Engineer: The target is a DUF2384 domain-containing protein from Dokdonella, possibly one domain of it, and the binder is a nanobody.

Target sequence: MSSVPHIAEVLALPDIHTDGDLVEAIAEGLPSATVRRLEGYGFAAAEIFSVVGPERTLRRRIGEKSPLTSREADGLVRMARIAALADDVFGDREKALRWLRKPKQHLLPGHRDTRPIDLVATEHGARLVENRLRQIQYGVFA

Starting nanobody: QVQLQESGGGLVQAGGSLRLSCAASGNISSLGRMGWYRQAPGKEREFVAAIFRSGRVNYADSVKGRFTISRDNAKNTVYLQMNSLKPEDTAVYYCASYGYDYWGQGTQVTVSS

The predicted pose of the binder on its target:
Amino acid sequence: MSSVPHIAEVLALPDIHTDGDLVEAIAEGLPSATVRRLEGYGFAAAEIFSVVGPERTLRRRIGEKSPLTSREADGLVRMARIAALADDVFGDREKALRWLRKPKQHLLPGHRDTRPIDLVATEHGARLVENRLRQIQYGVFA
Amino acid sequence: QVQLQESGGGLVQAGGSLRLSCAASGNISSLGRMGWYRQAPGKEREFVAAIFRSGRVNYADSVKGRFTISRDNAKNTVYLQMNSLKPEDTAVYYCASYGYDYWGQGTQVTVSS
């Protein structure tokens, strides 16, 4: 199953069904108000700003009703993708958020304590988080 | 700054057709994907159809095969062709721009049995 339906659910984007839709929507600009969906999921404002963009910029875009830039939209979608996967793995929103916030040993090679949420700020960091979540999922389902 | 104006709503018997138009007062080609939502009395607003700048389209399952969305960027207009109408299609239909969060005032569609 594609992850896009779960991402669209987190972001409340019912018009987005496929990877192609998502790619085009990011390129066209996602509504800046979509950032509030991450708050509704349960992310703290500071977590959102570190991934998506500075508070002042995002507040200005929301007030102007102007869309997110491609870089901001990529961060937003990345955060939603991680949220959707964590929800699927743990089956509990609060457990998913706790897992993302609790430091892990060896999540970042050569580092002793790294919070998954801090890695989501970059695509490569998010890939490490996704890999760990999938390892947990395979252990639960395999 | 962009204003969206719907038209084409009305009363129609079940099985009939209507064509909704959404005219924009500004440059619609810069707005990205456009679409239609609807809201029936006592219900929440629901997605109906969307069209991207590229021409890609998506539909709610409840209207697939019956409704067709299109856009004419030169005329700054989005259309919703509604065929095989059912009483459950009765609602106020709203035109929207998803990137810029602009909404029209709505046009009433009533399908009598």
């Amino acid at each position: 199953m594609s992850s896009v339906p779960h991402i669209a659910e987190v972001l409340a984007l019912p018009d987005i069904h496929t990877d192609g839709d998502l790619v085009e929507a990011i390129a066209e600009g996602l509504p800046s108000a979509t950032v509030r969906r991450l708050e509704g999921y349960g992310f703290a404002a500071a977590e959102i700003f570190s991934v998506v963009g500075p508070e002042r910029t995002l507040r200005r875009r929301i007030g102007e009703k102007s869309p997110l830039t491609s870089r901001e939209a990529d961060g937003l979608v990345r955060m939603a993708r991680i949220a959707a996967l964590a929800d699927d793995v743990f089956g509990d929103r609060e457990k998913a958020l706790r897992w993302l916030r609790k430091p892990k040993q060896h999540l970042l090679p050569g580092h002793r304590d790294t919070r998954p949420i801090d890695l989501v700020a970059t695509e490569h960091g998010a890939r490490l988080v996704e890999n760990r979540l999938r390892q947990i999922q395979y252990g639960v389902f395999a | 700054q962009v204003q969206l104006q719907e038209s084409g709503g009305g009363l129609v018997q079940a099985g009939g057709s209507l064509r909704l138009s959404c005219a924009a007062s500004g440059n619609i080609s810069s707005l990205g994907r456009m679409g239609w939502y609807r809201q029936a009395p006592g219900k929440e607003r629901e997605f109906v159809a969307a069209i991207f700048r590229s021409g890609r389209v998506n539909y709610a399952d409840s209207v697939k095969g019956r409704f067709t969305i299109s856009r004419d960027n030169a005329k700054n207009t989005v259309y919703l062709q509604m065929n095989s109408l059912k009483p459950e299609d009765t609602a106020v239909y709203y035109c929207a721009s998803y990137g810029y969060d602009y909404w029209g005032q709505g046009t009433q569609v009533t399908v009598s049995s």

Every structure and outcome discussed here is a computer prediction, not a laboratory measurement. Residues are numbered sequentially along each chain. The first variant makes two changes in the binder's CDR3, G99N and Y100I. How does it fare?

Analyst: It scores above the starting design and becomes the current lead. Binder G99 only grazes the target's loops around G29–P31 and K65–P67, and N99 does little more, reaching E28 as well. Y100 rests against target P67, and so does I100. The clearer differences lie elsewhere: binder R33 gains a salt bridge with target E28, while R53 and R56 lose hydrogen bonds to E28 and T18. The new charge pairing may help, but the two changes come together and neither can be credited alone.

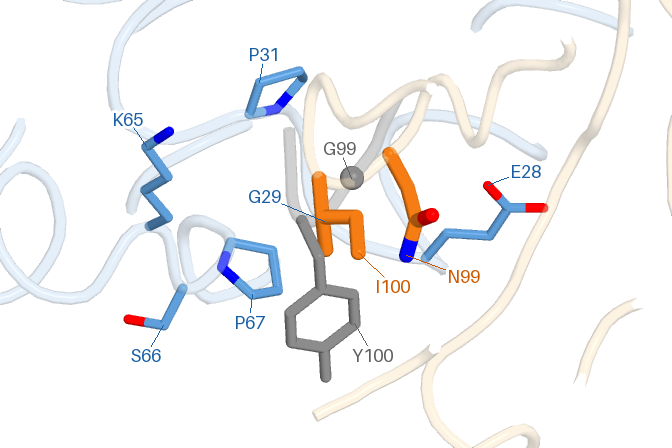
Close-up of G99N and Y100I, with the old side chains gray, the new ones orange, and target residues E28, G29, P31, K65, S66 and P67 blue. Each close-up shows one of several predicted models, with close polar atoms joined by dashes; the discussion ignores those that don't recur across predictions.

Engineer: Next come three changes in CDR2: S54Y, R56N and N58K.

Analyst: This variant scores far below the current lead, which stays. In the lead, binder S54 hydrogen-bonds to target E24, R56 forms salt bridges with D21 and E24, and N58 hydrogen-bonds to D15's backbone, H17 and D21. The variant has no dependable predicted placement, so its new contacts can't be read. A plausible cost is R56's positive charge, which asparagine can't supply opposite two acids.

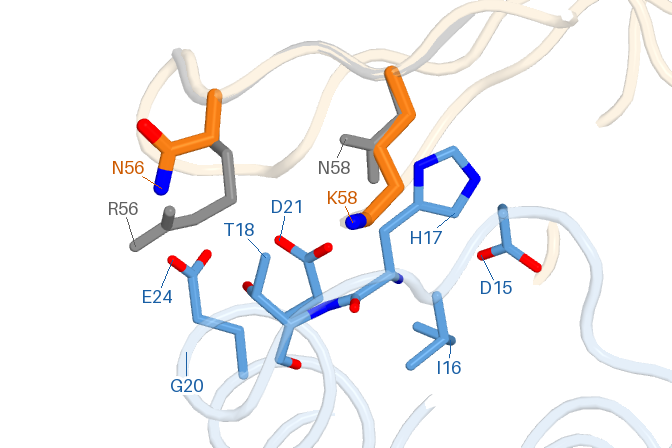
Close-up of R56N and N58K laid onto the earlier design's pose, near target residues D15, H17, D21 and E24.

Engineer: What about R53I in CDR2 with N99Y in CDR3?

Analyst: It also scores far below the current lead, so nothing carries forward. Locally, both positions gain contact: I53 packs against target E28, which R53 only brushes, and Y99 packs against P67. Yet I100 loses its own contact with P67, and R33 loses its salt bridge with E28. Perhaps the bulky Y99 simply takes I100's place.

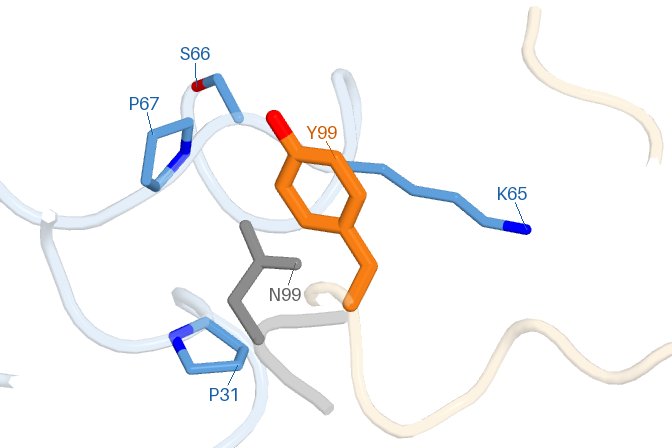
Close-up of N99Y, with the old binder laid onto the new pose, near target residues P31, K65, S66 and P67.

Engineer: The next variant puts a positive charge in each CDR: G32K, F52R and Y98R.

Analyst: It scores far below the current lead, which is unchanged. On the binder, K32 now packs against target E28, and R52 forms salt bridges with D15, D21 and E24. In exchange, F52's packing on I16 disappears, as does Y98's on D15; R98 makes only glancing contacts. The likely lesson is that new charge pairs don't replace F52's greasy contact with I16, though three changes are mixed here.

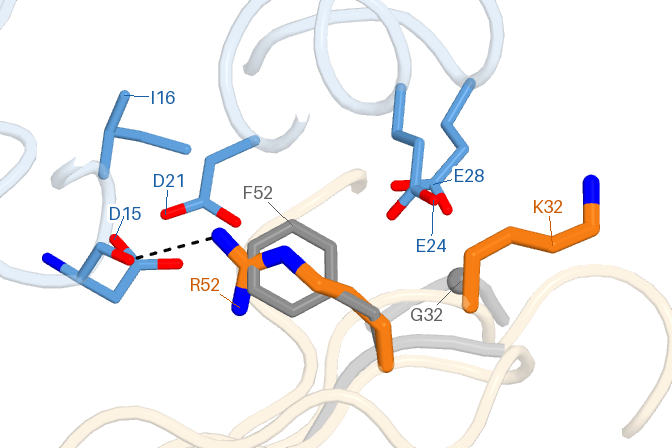
Close-up of G32K and F52R, with target residues D15, I16, D21, E24 and E28.

Engineer: Now S54Y and R56N return, this time with N58H.

Analyst: The variant scores far below the current lead, which remains in place. The same contacts are at stake: S54 with target E24, R56 with D21 and E24, and N58 with D15, H17 and D21. Again the model settles on no trustworthy pose. Since neither lysine nor histidine at 58 rescues the set, the shared S54Y and R56N are suspects, but losing N58 itself could matter too.

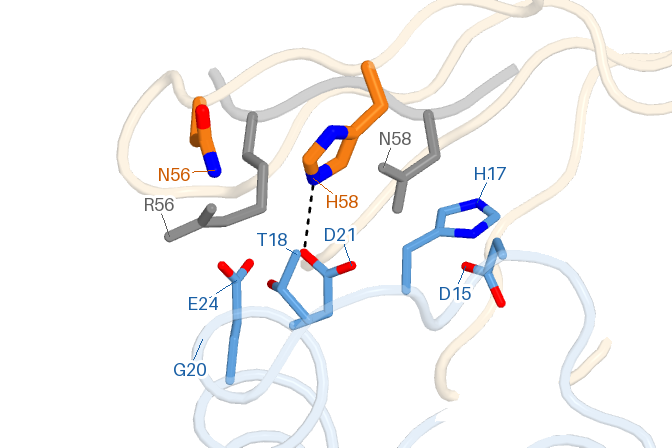
Close-up of R56N and N58H, with target residues D15, H17, T18, G20, D21 and E24.

Engineer: What happens with R33N in CDR1 and R56H in CDR2?

Analyst: That scores far below the current lead, and the lead holds. Binder R33 bridges target D15 and E28 and packs on A25, while R56 bridges D21 and E24. With both replaced, no reliable pose emerges. Asparagine is neutral and histidine mostly so at neutral pH, so lost charge pairing is a reasonable explanation.

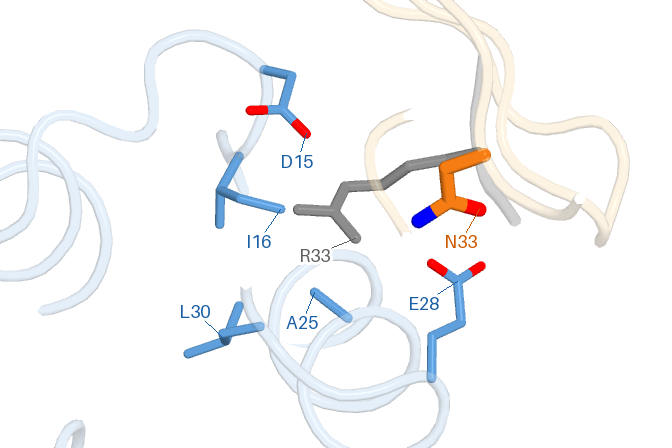
Close-up of R33N laid onto the earlier design's pose, near target residues D15, I16, A25, E28 and L30.

Engineer: Back to CDR3, with Y98I and I100Y. The second restores the starting residue.

Analyst: This variant scores above the current lead and replaces it. Binder Y98 packs on target D15, whereas I98 only skims D15 and P31. Position 100 rests on P67 either way. Elsewhere, F52 gains packing on A25 and R53 regains contact with E28, but R33 loses its salt bridge there. These mixed contacts don't clearly explain the gain.

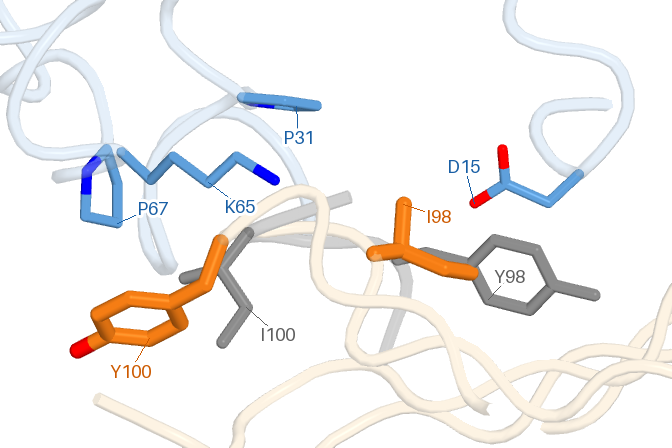
Close-up of Y98I and I100Y, with target residues D15, P31, K65 and P67.

Engineer: Then R53Y in CDR2 with Y100D in CDR3.

Analyst: It scores below the current lead, by less than the steepest drops, and isn't kept. Y53 keeps the backbone hydrogen bond to target E28 but loses R53's packing there. D100 still touches P67, and F52 loses its packing on I16. A charged aspartate is probably a poorer match for P67 than tyrosine's ring, though R53Y may contribute.

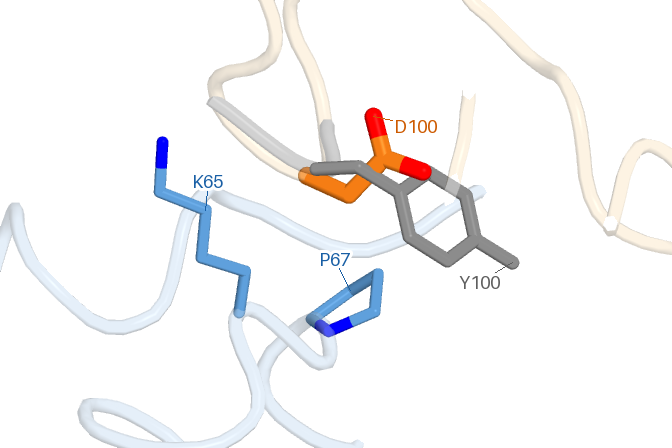
Close-up of Y100D, with target residues K65 and P67.

Engineer: The next pair is R33Y in CDR1 and S54R in CDR2.

Analyst: It scores far below the current lead, which stays. Y33 keeps a good deal: a hydrogen bond to target D15, packing on A25 and E28, and the backbone hydrogen bond to E28. What goes is R33's salt bridge with D15. S54's hydrogen bond to E24 is lost too, and R54 finds only a faint contact with E28. Tyrosine's lack of charge at 33 is one plausible cause.

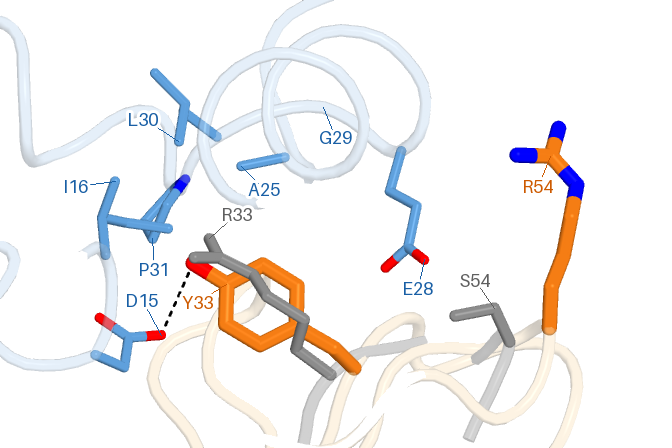
Close-up of R33Y and S54R, with target residues D15, I16, A25, E28, G29, L30 and P31.

Engineer: Three CDR3 changes now: N99D, Y100D and Y102F.

Analyst: They score far below the current lead, so it is retained. Binder N99 hydrogen-bonds to target E28; D99 instead sets one negative charge near another. Y100's packing on P67 and Y102's on K65 both shrink to light touches. Repulsion between D99 and E28 probably hurts, but its share can't be separated from the rest.

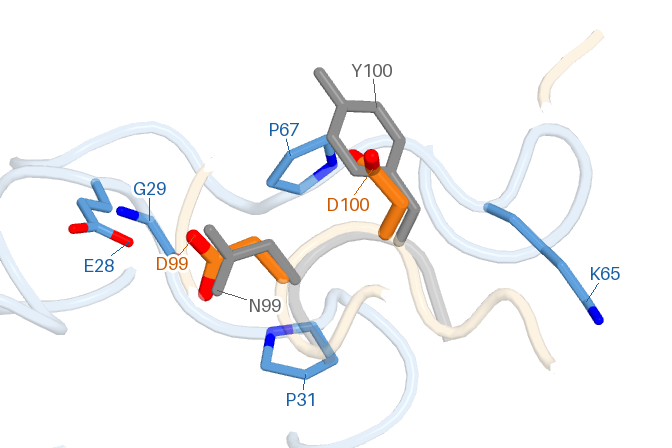
Close-up of N99D and Y100D, with target residues E28, G29, P31, K65 and P67.

Engineer: And R56K in CDR2 with N99A and D101T in CDR3?

Analyst: This one scores above the current lead and takes over. K56 keeps the salt bridge with target D21 but drops the one with E24. A99 trades N99's hydrogen bond to E28 for packing on P67, and T101 trades a backbone hydrogen bond to K65 for packing on P31. R33 also regains its salt bridge with E28 and hydrogen-bonds to G29's backbone. Small, nonpolar alanine may suit P67, but the three changes can't be ranked.

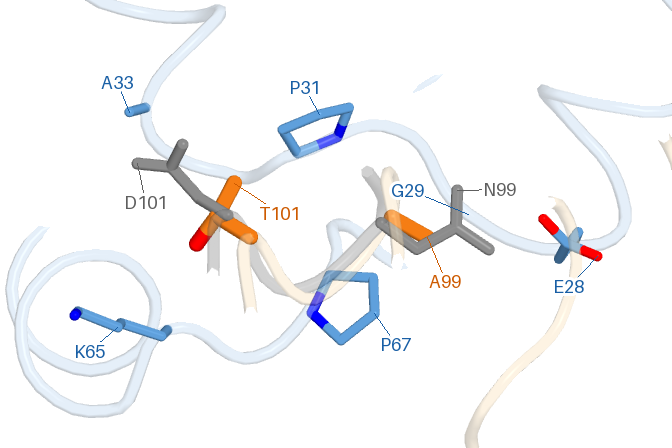
Close-up of N99A and D101T, with target residues E28, G29, P31, A33, K65 and P67.

Engineer: Next, A50R and Y59F in CDR2, plus Y100L in CDR3.

Analyst: The variant scores far below the current lead, which is unchanged. Binder A50 lightly touches target D15, Y59 lightly touches H17, and Y100 packs on P67. No dependable pose is predicted for the replacements. Arginine at 50 could pair with D15 in principle, but its bulk may not fit where alanine sits.

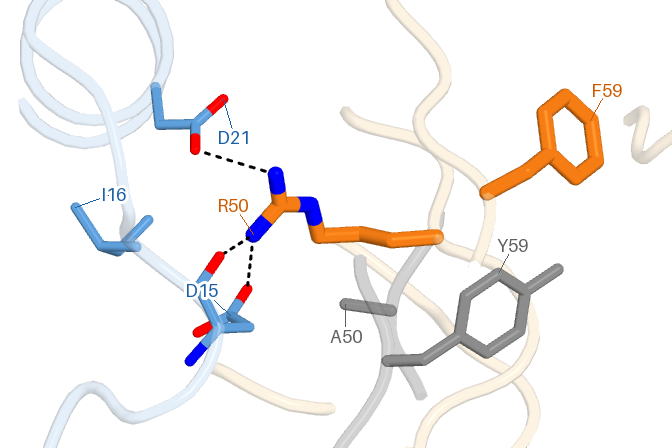
Close-up of A50R and Y59F, with target residues D15, I16 and D21.

Engineer: What do R53A, N58A and T101Y do together?

Analyst: They score far below the current lead, and none is adopted. A53 loses R53's salt bridge with target E28, though its backbone still bonds there. A58 packs on D15 but gives up N58's hydrogen bonds to D15's backbone and D21. Y101 gains contact with the target's A33 besides P31, while binder R33 loses its salt bridge with E28. Alanine's inability to replace N58's polar side chain is a likely part of the loss.

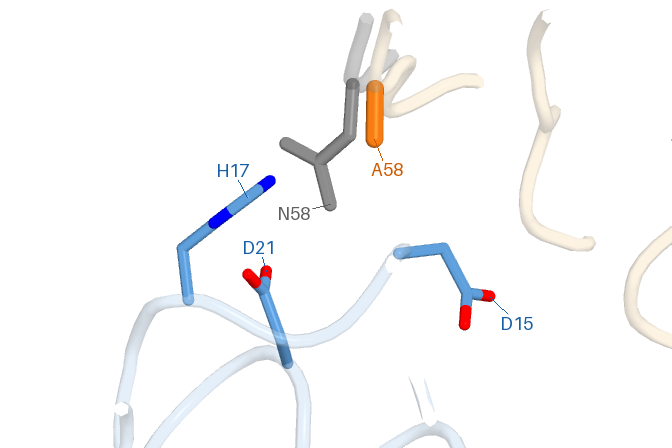
Close-up of N58A, with target residues D15, H17 and D21.

Engineer: Now one change per CDR: R33M, Y59F and I98F.

Analyst: This scores far below the current lead, which stands. Binder R33 holds salt bridges with target D15 and E28, I98 packs on D15, and Y59 only grazes H17. The variant's pose is too uncertain to read. Methionine is long but uncharged, so it probably can't do R33's job between two acids.

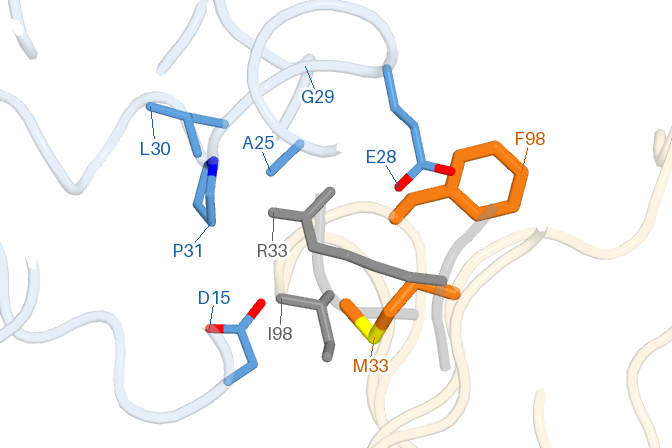
Close-up of R33M and I98F laid onto the earlier design's pose, near target residues D15, A25, E28, G29, L30 and P31.

Engineer: And F52Y in CDR2 with Y100V in CDR3?

Analyst: It scores far below the current lead, so the lead survives. Y52 gains hydrogen bonds to target D15 but loses F52's packing on I16. V100 still rests on P67, and R33 again loses its salt bridge with E28. Tyrosine's added polarity may draw position 52 away from I16, though Y100V is a possible contributor.

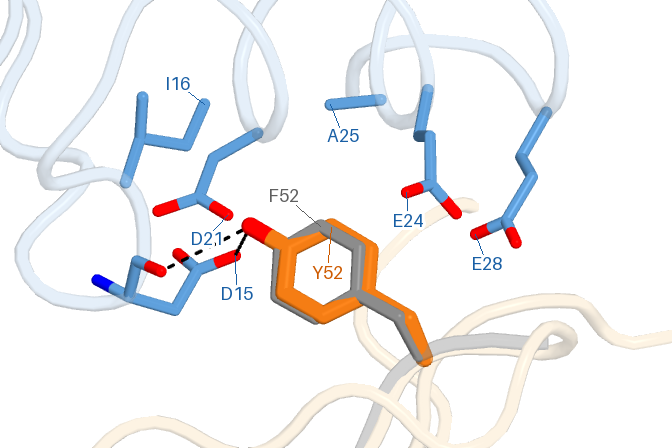
Close-up of F52Y, with target residues D15, I16, D21, E24, A25 and E28.

Engineer: Which design is best overall?

Analyst: The variant with R56K, N99A and D101T. It scores far above the starting design, from which it differs by R56K, Y98I, G99A and D101T.

Final nanobody: QVQLQESGGGLVQAGGSLRLSCAASGNISSLGRMGWYRQAPGKEREFVAAIFRSGKVNYADSVKGRFTISRDNAKNTVYLQMNSLKPEDTAVYYCASIAYTYWGQGTQVTVSS

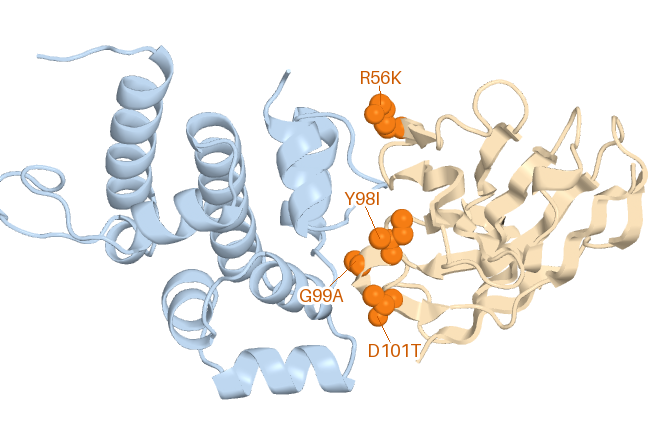
The whole final complex, with the target pale blue, the binder pale orange, and the side chains that differ from the start shown as orange spheres.

Engineer: So what does this target want from a binder?

Analyst: The predictions favor matching its acids, D15, D21, E24 and E28, with positive charge, and its I16, P31 and P67 with nonpolar contact. Most changes come in groups, so these lessons are tentative.

On the binder, keep arginine at 33: asparagine, tyrosine and methionine all appear in variants that fall far. Position 56 wants a positive charge, with lysine or arginine acceptable. Phenylalanine at 52 suits I16 better than arginine or tyrosine appears to. Serine at 54, asparagine at 58 and arginine at 53 are best kept, since every variant replacing them drops.

In CDR3, isoleucine at 98, a small residue at 99 and threonine at 101 belong to the best design. Tyrosine is the safest choice at 100, though isoleucine also features in an improvement. Avoid acids at 99 and 100, bulk at 99, and arginine at 50. Above all, don't count contacts alone: several variants gain them and still score far below.